Mutating a minibinder against a phage tail assembly protein

The target is a phage tail assembly protein from Morganellaceae.

Target sequence: MEKTKVVQLSKPIESNDGKEVYTEIHLHEPALIEVEQFYDAQAKSPNSSLPAMRLLIALVSNIPESVLKKMAITDFNVCREYLLVFLSGNPDFSSGSD

Starting binder sequence: MSEKDQALKRGMRIAVWELKHRYPDPESQRRIERIVEEAQRIAREEGSLKAAEYLLKELVRLMGGEPEPEEIRELRQAVKEAAQ

A model of the two together, with the target as the first chain:
Amino acid sequence: MEKTKVVQLSKPIESNDGKEVYTEIHLHEPALIEVEQFYDAQAKSPNSSLPAMRLLIALVSNIPESVLKKMAITDFNVCREYLLVFLSGNPDFSSGSD
Amino acid sequence: MSEKDQALKRGMRIAVWELKHRYPDPESQRRIERIVEEAQRIAREEGSLKAAEYLLKELVRLMGGEPEPEEIRELRQAVKEAAQ
């Protein structure tokens, strides 16, 4: 289980003032408080977990949510996959050839 | 092959997680758990593509015609690309 992950972005994103350009996102394992904030946000969005997951990514990357909204969805899903490992109920679909 | 396999596994995990969130009632939770257990068996015995096809079909049936979340559409795309 990696304590940190670097996700290379397929499309760079820029800070709101244009002074920073992110070509990668550095994620760390969430602390308990960050997981609590995620579940609180998830409860407010019963039809989608996307807003709560965007918040969690912001908390563990130190990138503002408004900047993260610019991510390609495929990049977002790579981040989501990493973070889901730390949340309960993450099933494993390994084949017998793995 | 390995890239398509990773996309299928990622898509399955994300779709299951989202539907567990969307359908919190105990009956749906039990149904999702049974679907996941069967998909895990299929993945071990027949591979990720067969598992993803099964999982996709059963999760869509659970939704009962409700609008599909992005996570389901992403899984469908991964299945389509792997089945070429």
């Amino acid at each position: 289980m990696e304590k940190t992950k670097v996700v290379q972005l397929s499309k760079p994103i820029e800070s709101n003032d244009g002074k920073e350009v992110y070509t990668e996102i550095h994620l760390h394992e969430p602390a308990l408080i960050e997981v609590e904030q995620f579940y609180d946000a998830q409860a407010k969005s019963p039809n989608s977990s996307l807003p709560a997951m965007r918040l969690l990514i912001a908390l563990v990357s130190n990138i503002p949510e408004s900047v993260l909204k610019k991510m390609a969805i495929t990049d977002f899903n790579v981040c989501r996959e990493y973070l889901l490992v730390f949340l309960s109920g993450n099933p494993d679909f390994s084949s017998g050839s793995d | 092959m390995s890239e398509k396999d990773q996309a299928l596994k990622r898509g399955m995990r994300i779709a299951v997680w989202e539907l567990k969130h969307r359908y919190p009632d105990p009956e749906s939770q039990r149904r999702i758990e049974r679907i996941v257990e069967e998909a895990q068996r299929i993945a071990r015995e027949e591979g990720s593509l067969k598992a993803a096809e099964y999982l996709l079909k059963e999760l869509v049936r659970l939704m009962g015609g409700e609008p599909e979340p992005e996570e389901i559409r992403e899984l469908r795309q991964a299945v389509k690309e792997a089945a070429q």

All structures and binding outcomes here are computed predictions, with no measurements behind them.

1. Q: The starting binder, our first working design, has no reliable placement on the target, so the contacts of its helix 1 residue His21 are unknown. Is His21Thr tolerated without loss of affinity? A: No, predicted affinity falls. This variant cannot be placed either, so no contact explains the loss.

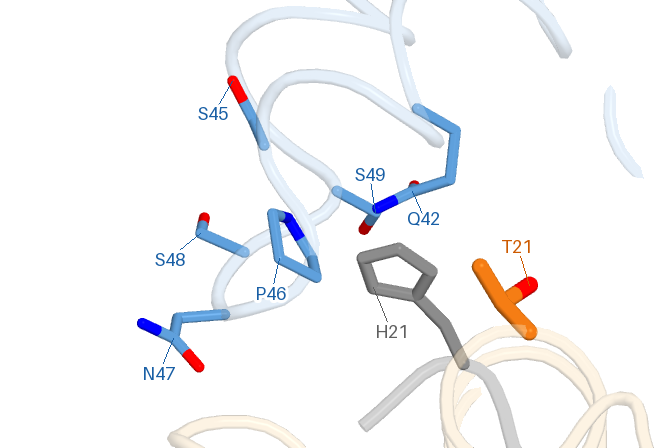
His21Thr with target Gln42 and Ser45 to Ser49; the old side chain is gray, the new one orange and target residues blue. Here and below, any dashes link polar atoms that lie close in one sampled model; a bond that most other predictions lack is treated as absent in the text.

2. Q: Binder Arg10 and Glu18, also in helix 1, have no assigned partners. Would binding be better or worse after Arg10Tyr + Glu18Pro? A: Worse, by prediction. The placement stays uncertain. Proline may disrupt the helix, but the two effects cannot be separated.

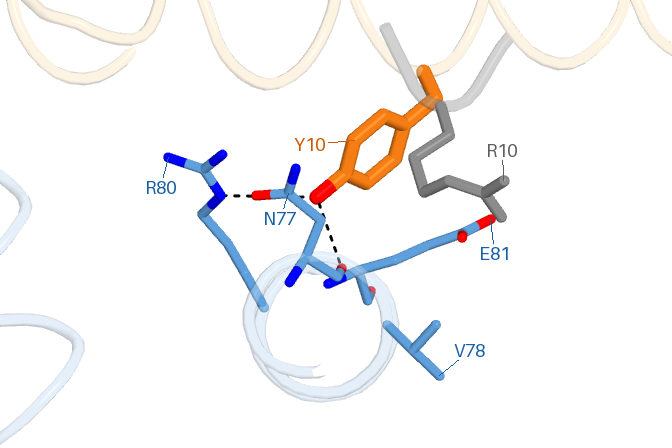
Arg10Tyr with target Asn77, Val78, Arg80 and Glu81.

3. Q: Binder Glu71 sits in helix 4, its contacts likewise unknown. Will the target be bound less tightly after Glu71Met? A: Yes, less tightly in the model. Losing the negative charge may matter, though no dependable structure shows why.

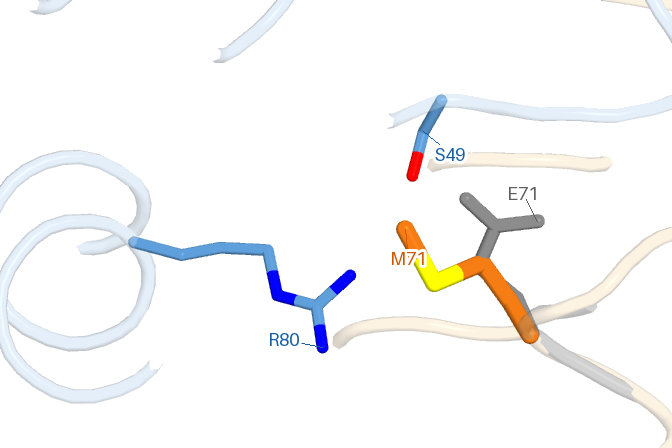
Glu71Met with target Ser49 and Arg80, the old binder overlaid on the new pose.

4. Q: Arg44Lys keeps a positive charge in binder helix 2, where the arginine has no established contacts. What is the predicted consequence for binding? A: None. Lys44 only grazes target Ser94 and Ser95, and this conservative mutation is not kept.

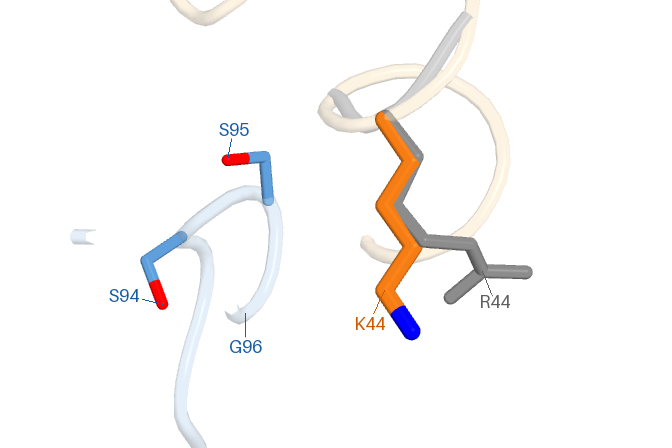
Arg44Lys with target Ser94, Ser95 and Gly96.

5. Q: Ala7Lys + His21Asn changes two binder helix 1 residues whose partners are unresolved. Would this variant bind better or worse than the working design? A: Worse, as computed. With no trustworthy pose and two changes at once, neither can yet be singled out.

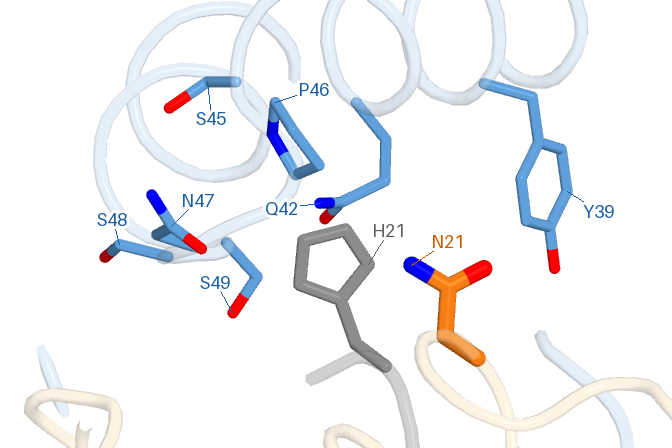
His21Asn with target Tyr39, Gln42 and Ser45 to Ser49.

6. Q: Would His21Asn alone tighten or loosen the grip on the target? A: Loosen it, the model suggests. Contacts remain unresolved, but threonine and asparagine both fall short, so a small polar group seems a poor substitute for the histidine ring.

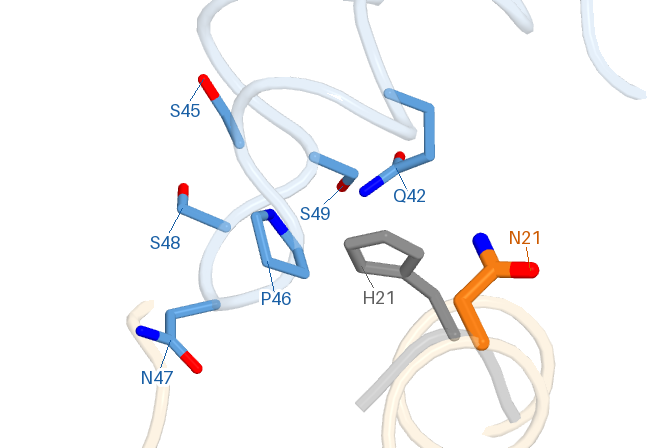
His21Asn with target Gln42 and Ser45 to Ser49.

7. Q: Glu71Asp shortens the binder's helix 4 glutamate, still without known partners, while keeping its charge. Is it tolerated without loss of affinity? A: No, affinity is predicted to drop. No clear pose emerges. Since methionine also loses, both charge and reach may count here.

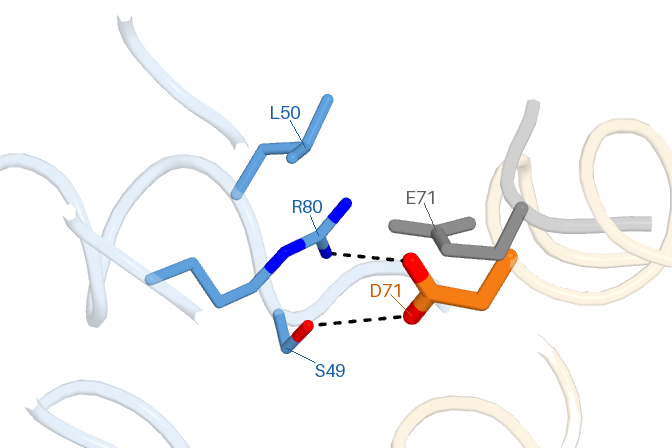
Glu71Asp with target Ser49, Leu50 and Arg80.

8. Q: Binder Trp17 is a bulky helix 1 residue with undetermined contacts. Would binding be better or worse after Trp17Ala? A: Far better, by prediction. The binder now takes a well-defined position, with Ala17 against target Leu84. Tryptophan probably leaves too little room for the helix to settle there. This variant becomes the working design.

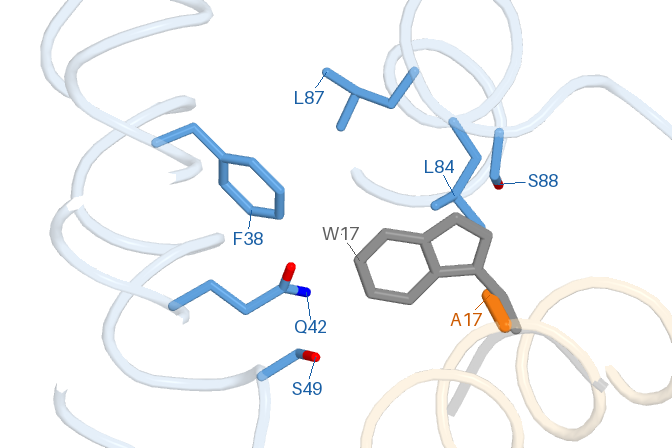
Trp17Ala with target Phe38, Gln42, Ser49, Leu84, Leu87 and Ser88.

9. Q: Binder Ala43, in helix 2, rests against target Phe93. Will the target be bound less tightly after Ala43Val? A: Yes, less tightly in the model. Val43 still meets Phe93, but contacts shift elsewhere. Binder Arg13 trades its hydrogen bond to target Asn90 for a salt bridge with Asp92, while binder Val16 and Lys20 reach target Pro91 and the Gly89 backbone, respectively. Target Asp98 loses both its salt bridge to binder Lys9 and its unfavorable closeness to binder Asp5. The branched valine may displace this target loop.

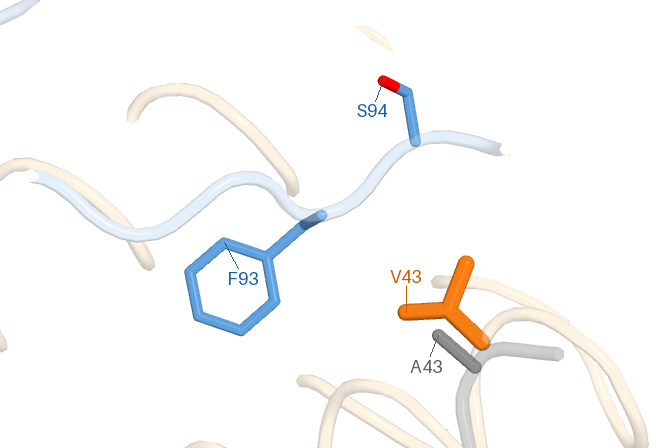
Ala43Val with target Phe93 and Ser94.

10. Q: Binder His21 now nestles against target Gln42, Pro46, Ser48 and Ser49 and hydrogen-bonds to the backbone of Ser45 and Pro46. What does His21Leu mean for predicted binding? A: Decline. The drop is large, and the defined pose disappears. Leucine cannot make those hydrogen bonds, and the earlier polar replacements suggest that histidine's shape matters too.

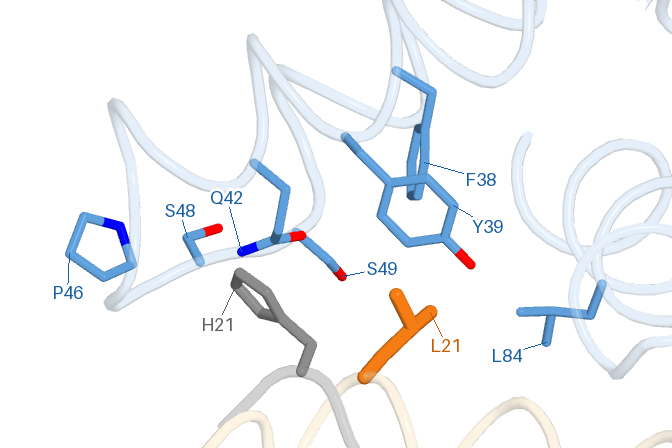
His21Leu with target residues including Gln42, Pro46, Ser48 and Ser49.

11. Q: Binder Arg44 only brushes target Ser94, Ser95 and Gly96, and binder Glu53, in helix 3, has no lasting target contact. Would Arg44Leu + Glu53Arg bind better or worse than the working design? A: Better, as computed, and both mutations are carried forward. Leu44 makes a backbone-to-backbone hydrogen bond with target Gly96, Arg53 finds no steady partner, and binder Glu74 gains a hydrogen bond to target Asn77. The loop may sit more comfortably, but neither mutation can take sole credit.

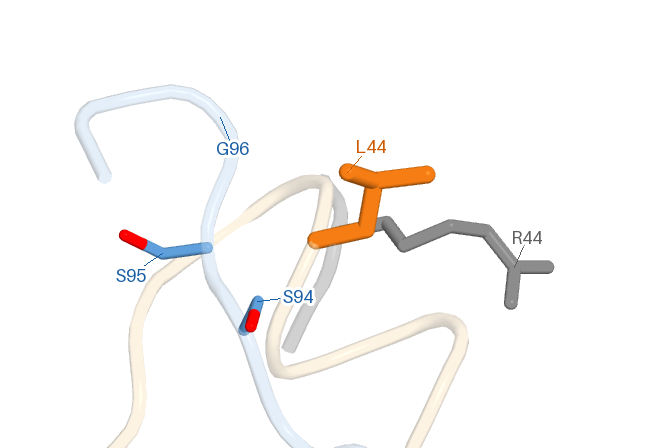
Arg44Leu with target Ser94, Ser95 and Gly96.

12. Q: Binder Ile14, in helix 1, lies against target Asn77 and Arg80. Would Ile14Tyr tighten or loosen the grip? A: Loosen it greatly, the model suggests. The binder can no longer be placed reliably, perhaps because tyrosine is too large to fit between the two helices.

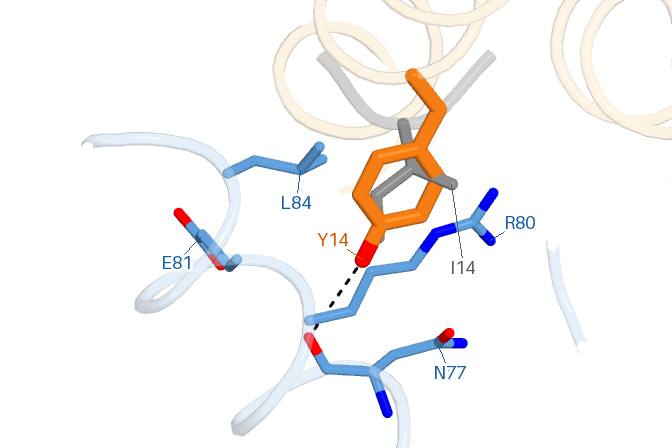
Ile14Tyr with target Asn77, Arg80, Glu81 and Leu84.

13. Q: Binder Gln40, in helix 2, hydrogen-bonds to the backbone of target Asp92 and leans on Phe93. Is Gln40Ala tolerated without loss of affinity? A: No, modelled affinity decreases. Ala40 scarcely reaches either residue, so the missing hydrogen bond and packing are the likely cost.

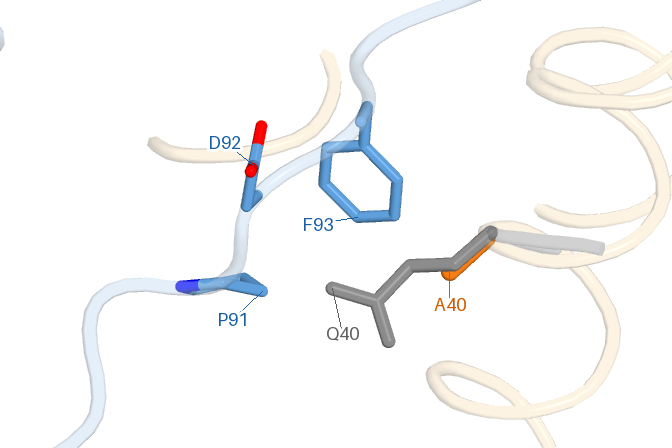
Gln40Ala with target Pro91, Asp92 and Phe93.

14. Q: In binder helix 1, Lys9 touches target Phe93 and forms a salt bridge with Asp98. Binder Arg10 lies against target Asn77, Val78 and Glu81, pairing with the charge of the last. Would binding be better or worse after Lys9Arg + Arg10Phe? A: Far worse, by prediction, with no dependable pose. Losing the Glu81 salt bridge is a plausible cause, but position 10 is never changed alone.

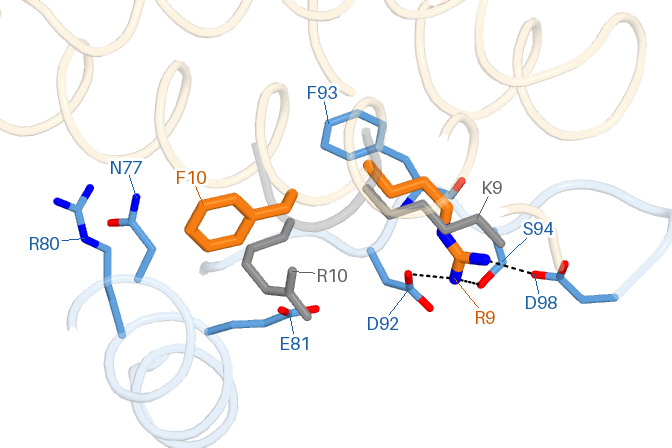
Lys9Arg + Arg10Phe with target residues including Asn77, Glu81, Phe93 and Asp98.

15. Q: Binder Arg13, in helix 1, contacts target Glu81, Asn90 and Phe93, with a salt bridge to Glu81 and hydrogen bonds to Asn90 and the Pro91 backbone. Will the target be bound less tightly after Arg13Ile? A: No, more tightly in the model. Ile13 fits against target Asn90, Pro91 and Phe93, and binder Glu74 now touches target Ile73. A compact hydrophobic group may suit the proline and phenylalanine rings better than a charge that must shed water. The mutation joins the working design.

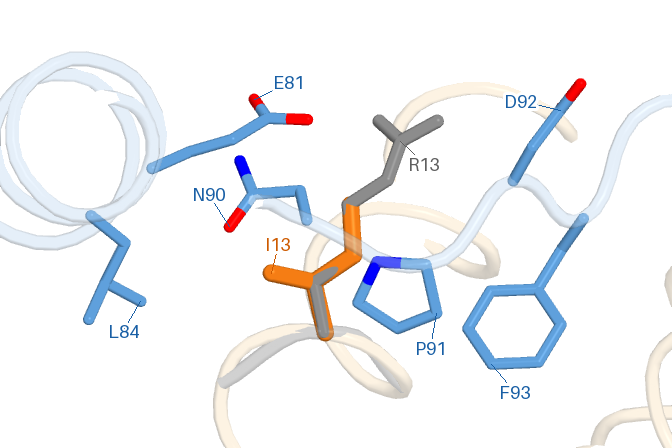
Arg13Ile with target Glu81, Leu84 and Asn90 to Phe93.

16. Q: Binder Ile14 still meets target Asn77 and Arg80, and binder Leu44 bonds through its backbone to target Gly96. What is the predicted consequence of Ile14Glu + Leu44Phe? A: Decline. It is steep, and the placement becomes uncertain. Lost isoleucine packing would agree with the tyrosine result, though Phe44 could also be responsible.

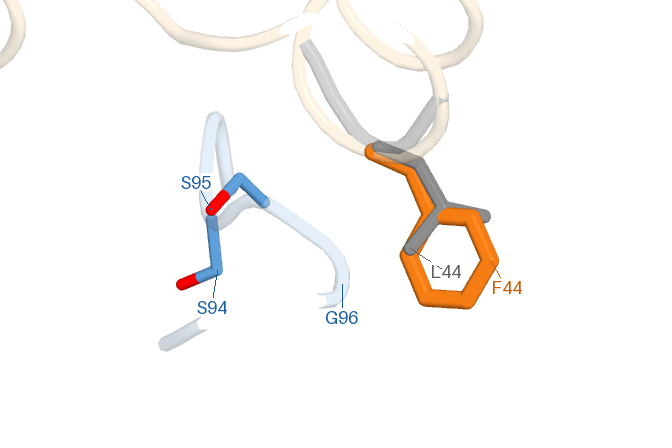
Leu44Phe with target Ser94, Ser95 and Gly96, the variant overlaid on the earlier design's pose.

17. Q: Binder His21 retains its contacts with target Gln42 and the loop around Pro46, while binder Ala39, in helix 2, touches target Phe93. Would His21Ser + Ala39Trp bind better or worse than the working design? A: Far worse, as computed, and without a clear pose. Serine may be too short to replace histidine, and tryptophan may crowd Phe93; their shares are unknown.

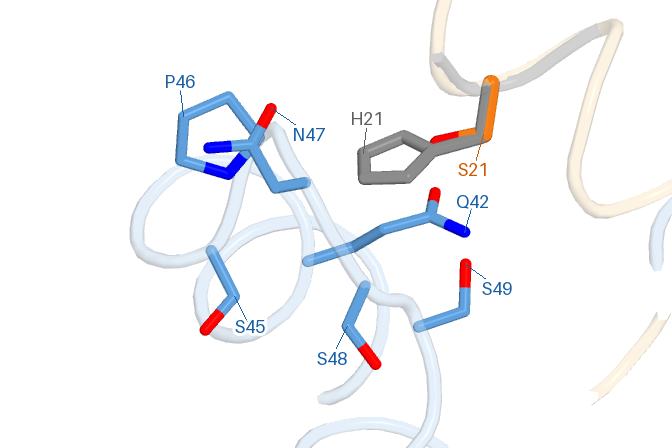
His21Ser with target Gln42 and Ser45 to Ser49, the variant overlaid on the earlier design's pose.

The best design overall is variant 15, which carries Arg13Ile + Trp17Ala + Arg44Leu + Glu53Arg and is predicted to bind far better than the start.

Final binder sequence: MSEKDQALKRGMIIAVAELKHRYPDPESQRRIERIVEEAQRIALEEGSLKAARYLLKELVRLMGGEPEPEEIRELRQAVKEAAQ

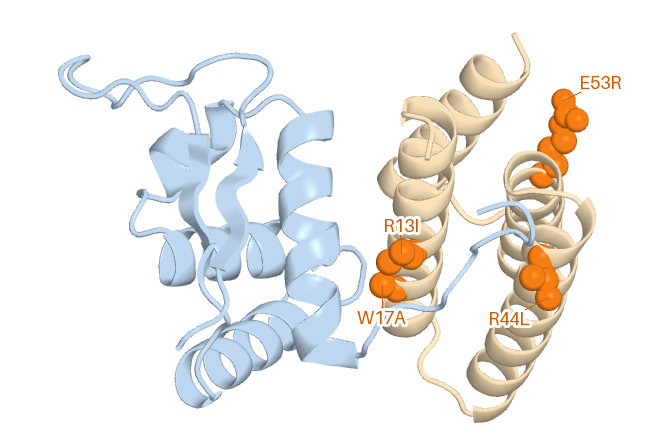
The final complex, with the target pale blue, the binder pale orange and side chains that differ from the start as orange spheres.

What does this target want from a binder? The predictions favor a close fit along binder helix 1: a small Ala17 against target Leu84, the largest gain, and Ile14 against target Asn77 and Arg80. They favor histidine at binder position 21, hydrogen-bonded to the target's loop backbone. Around target Phe93, they favor the binder's hydrophobic Ile13, small Ala43 and hydrogen-bonding Gln40, with Met12, Val36 and Ala39 completing the modelled pocket. Binder Leu44 and Arg53 are supported only as a pair.

Modelled salt bridges join binder Lys9 to target Asp98, binder Arg10 to target Glu81, and binder Glu18 and Glu71 to target Arg80. They seem worth keeping, although only Glu71 is tested alone, and position 13 shows that packing can outdo a salt bridge. Above all, the predictions argue against adding bulk at binder positions 14, 17 and 43, or giving up the hydrogen-bonding side chains at 21 and 40.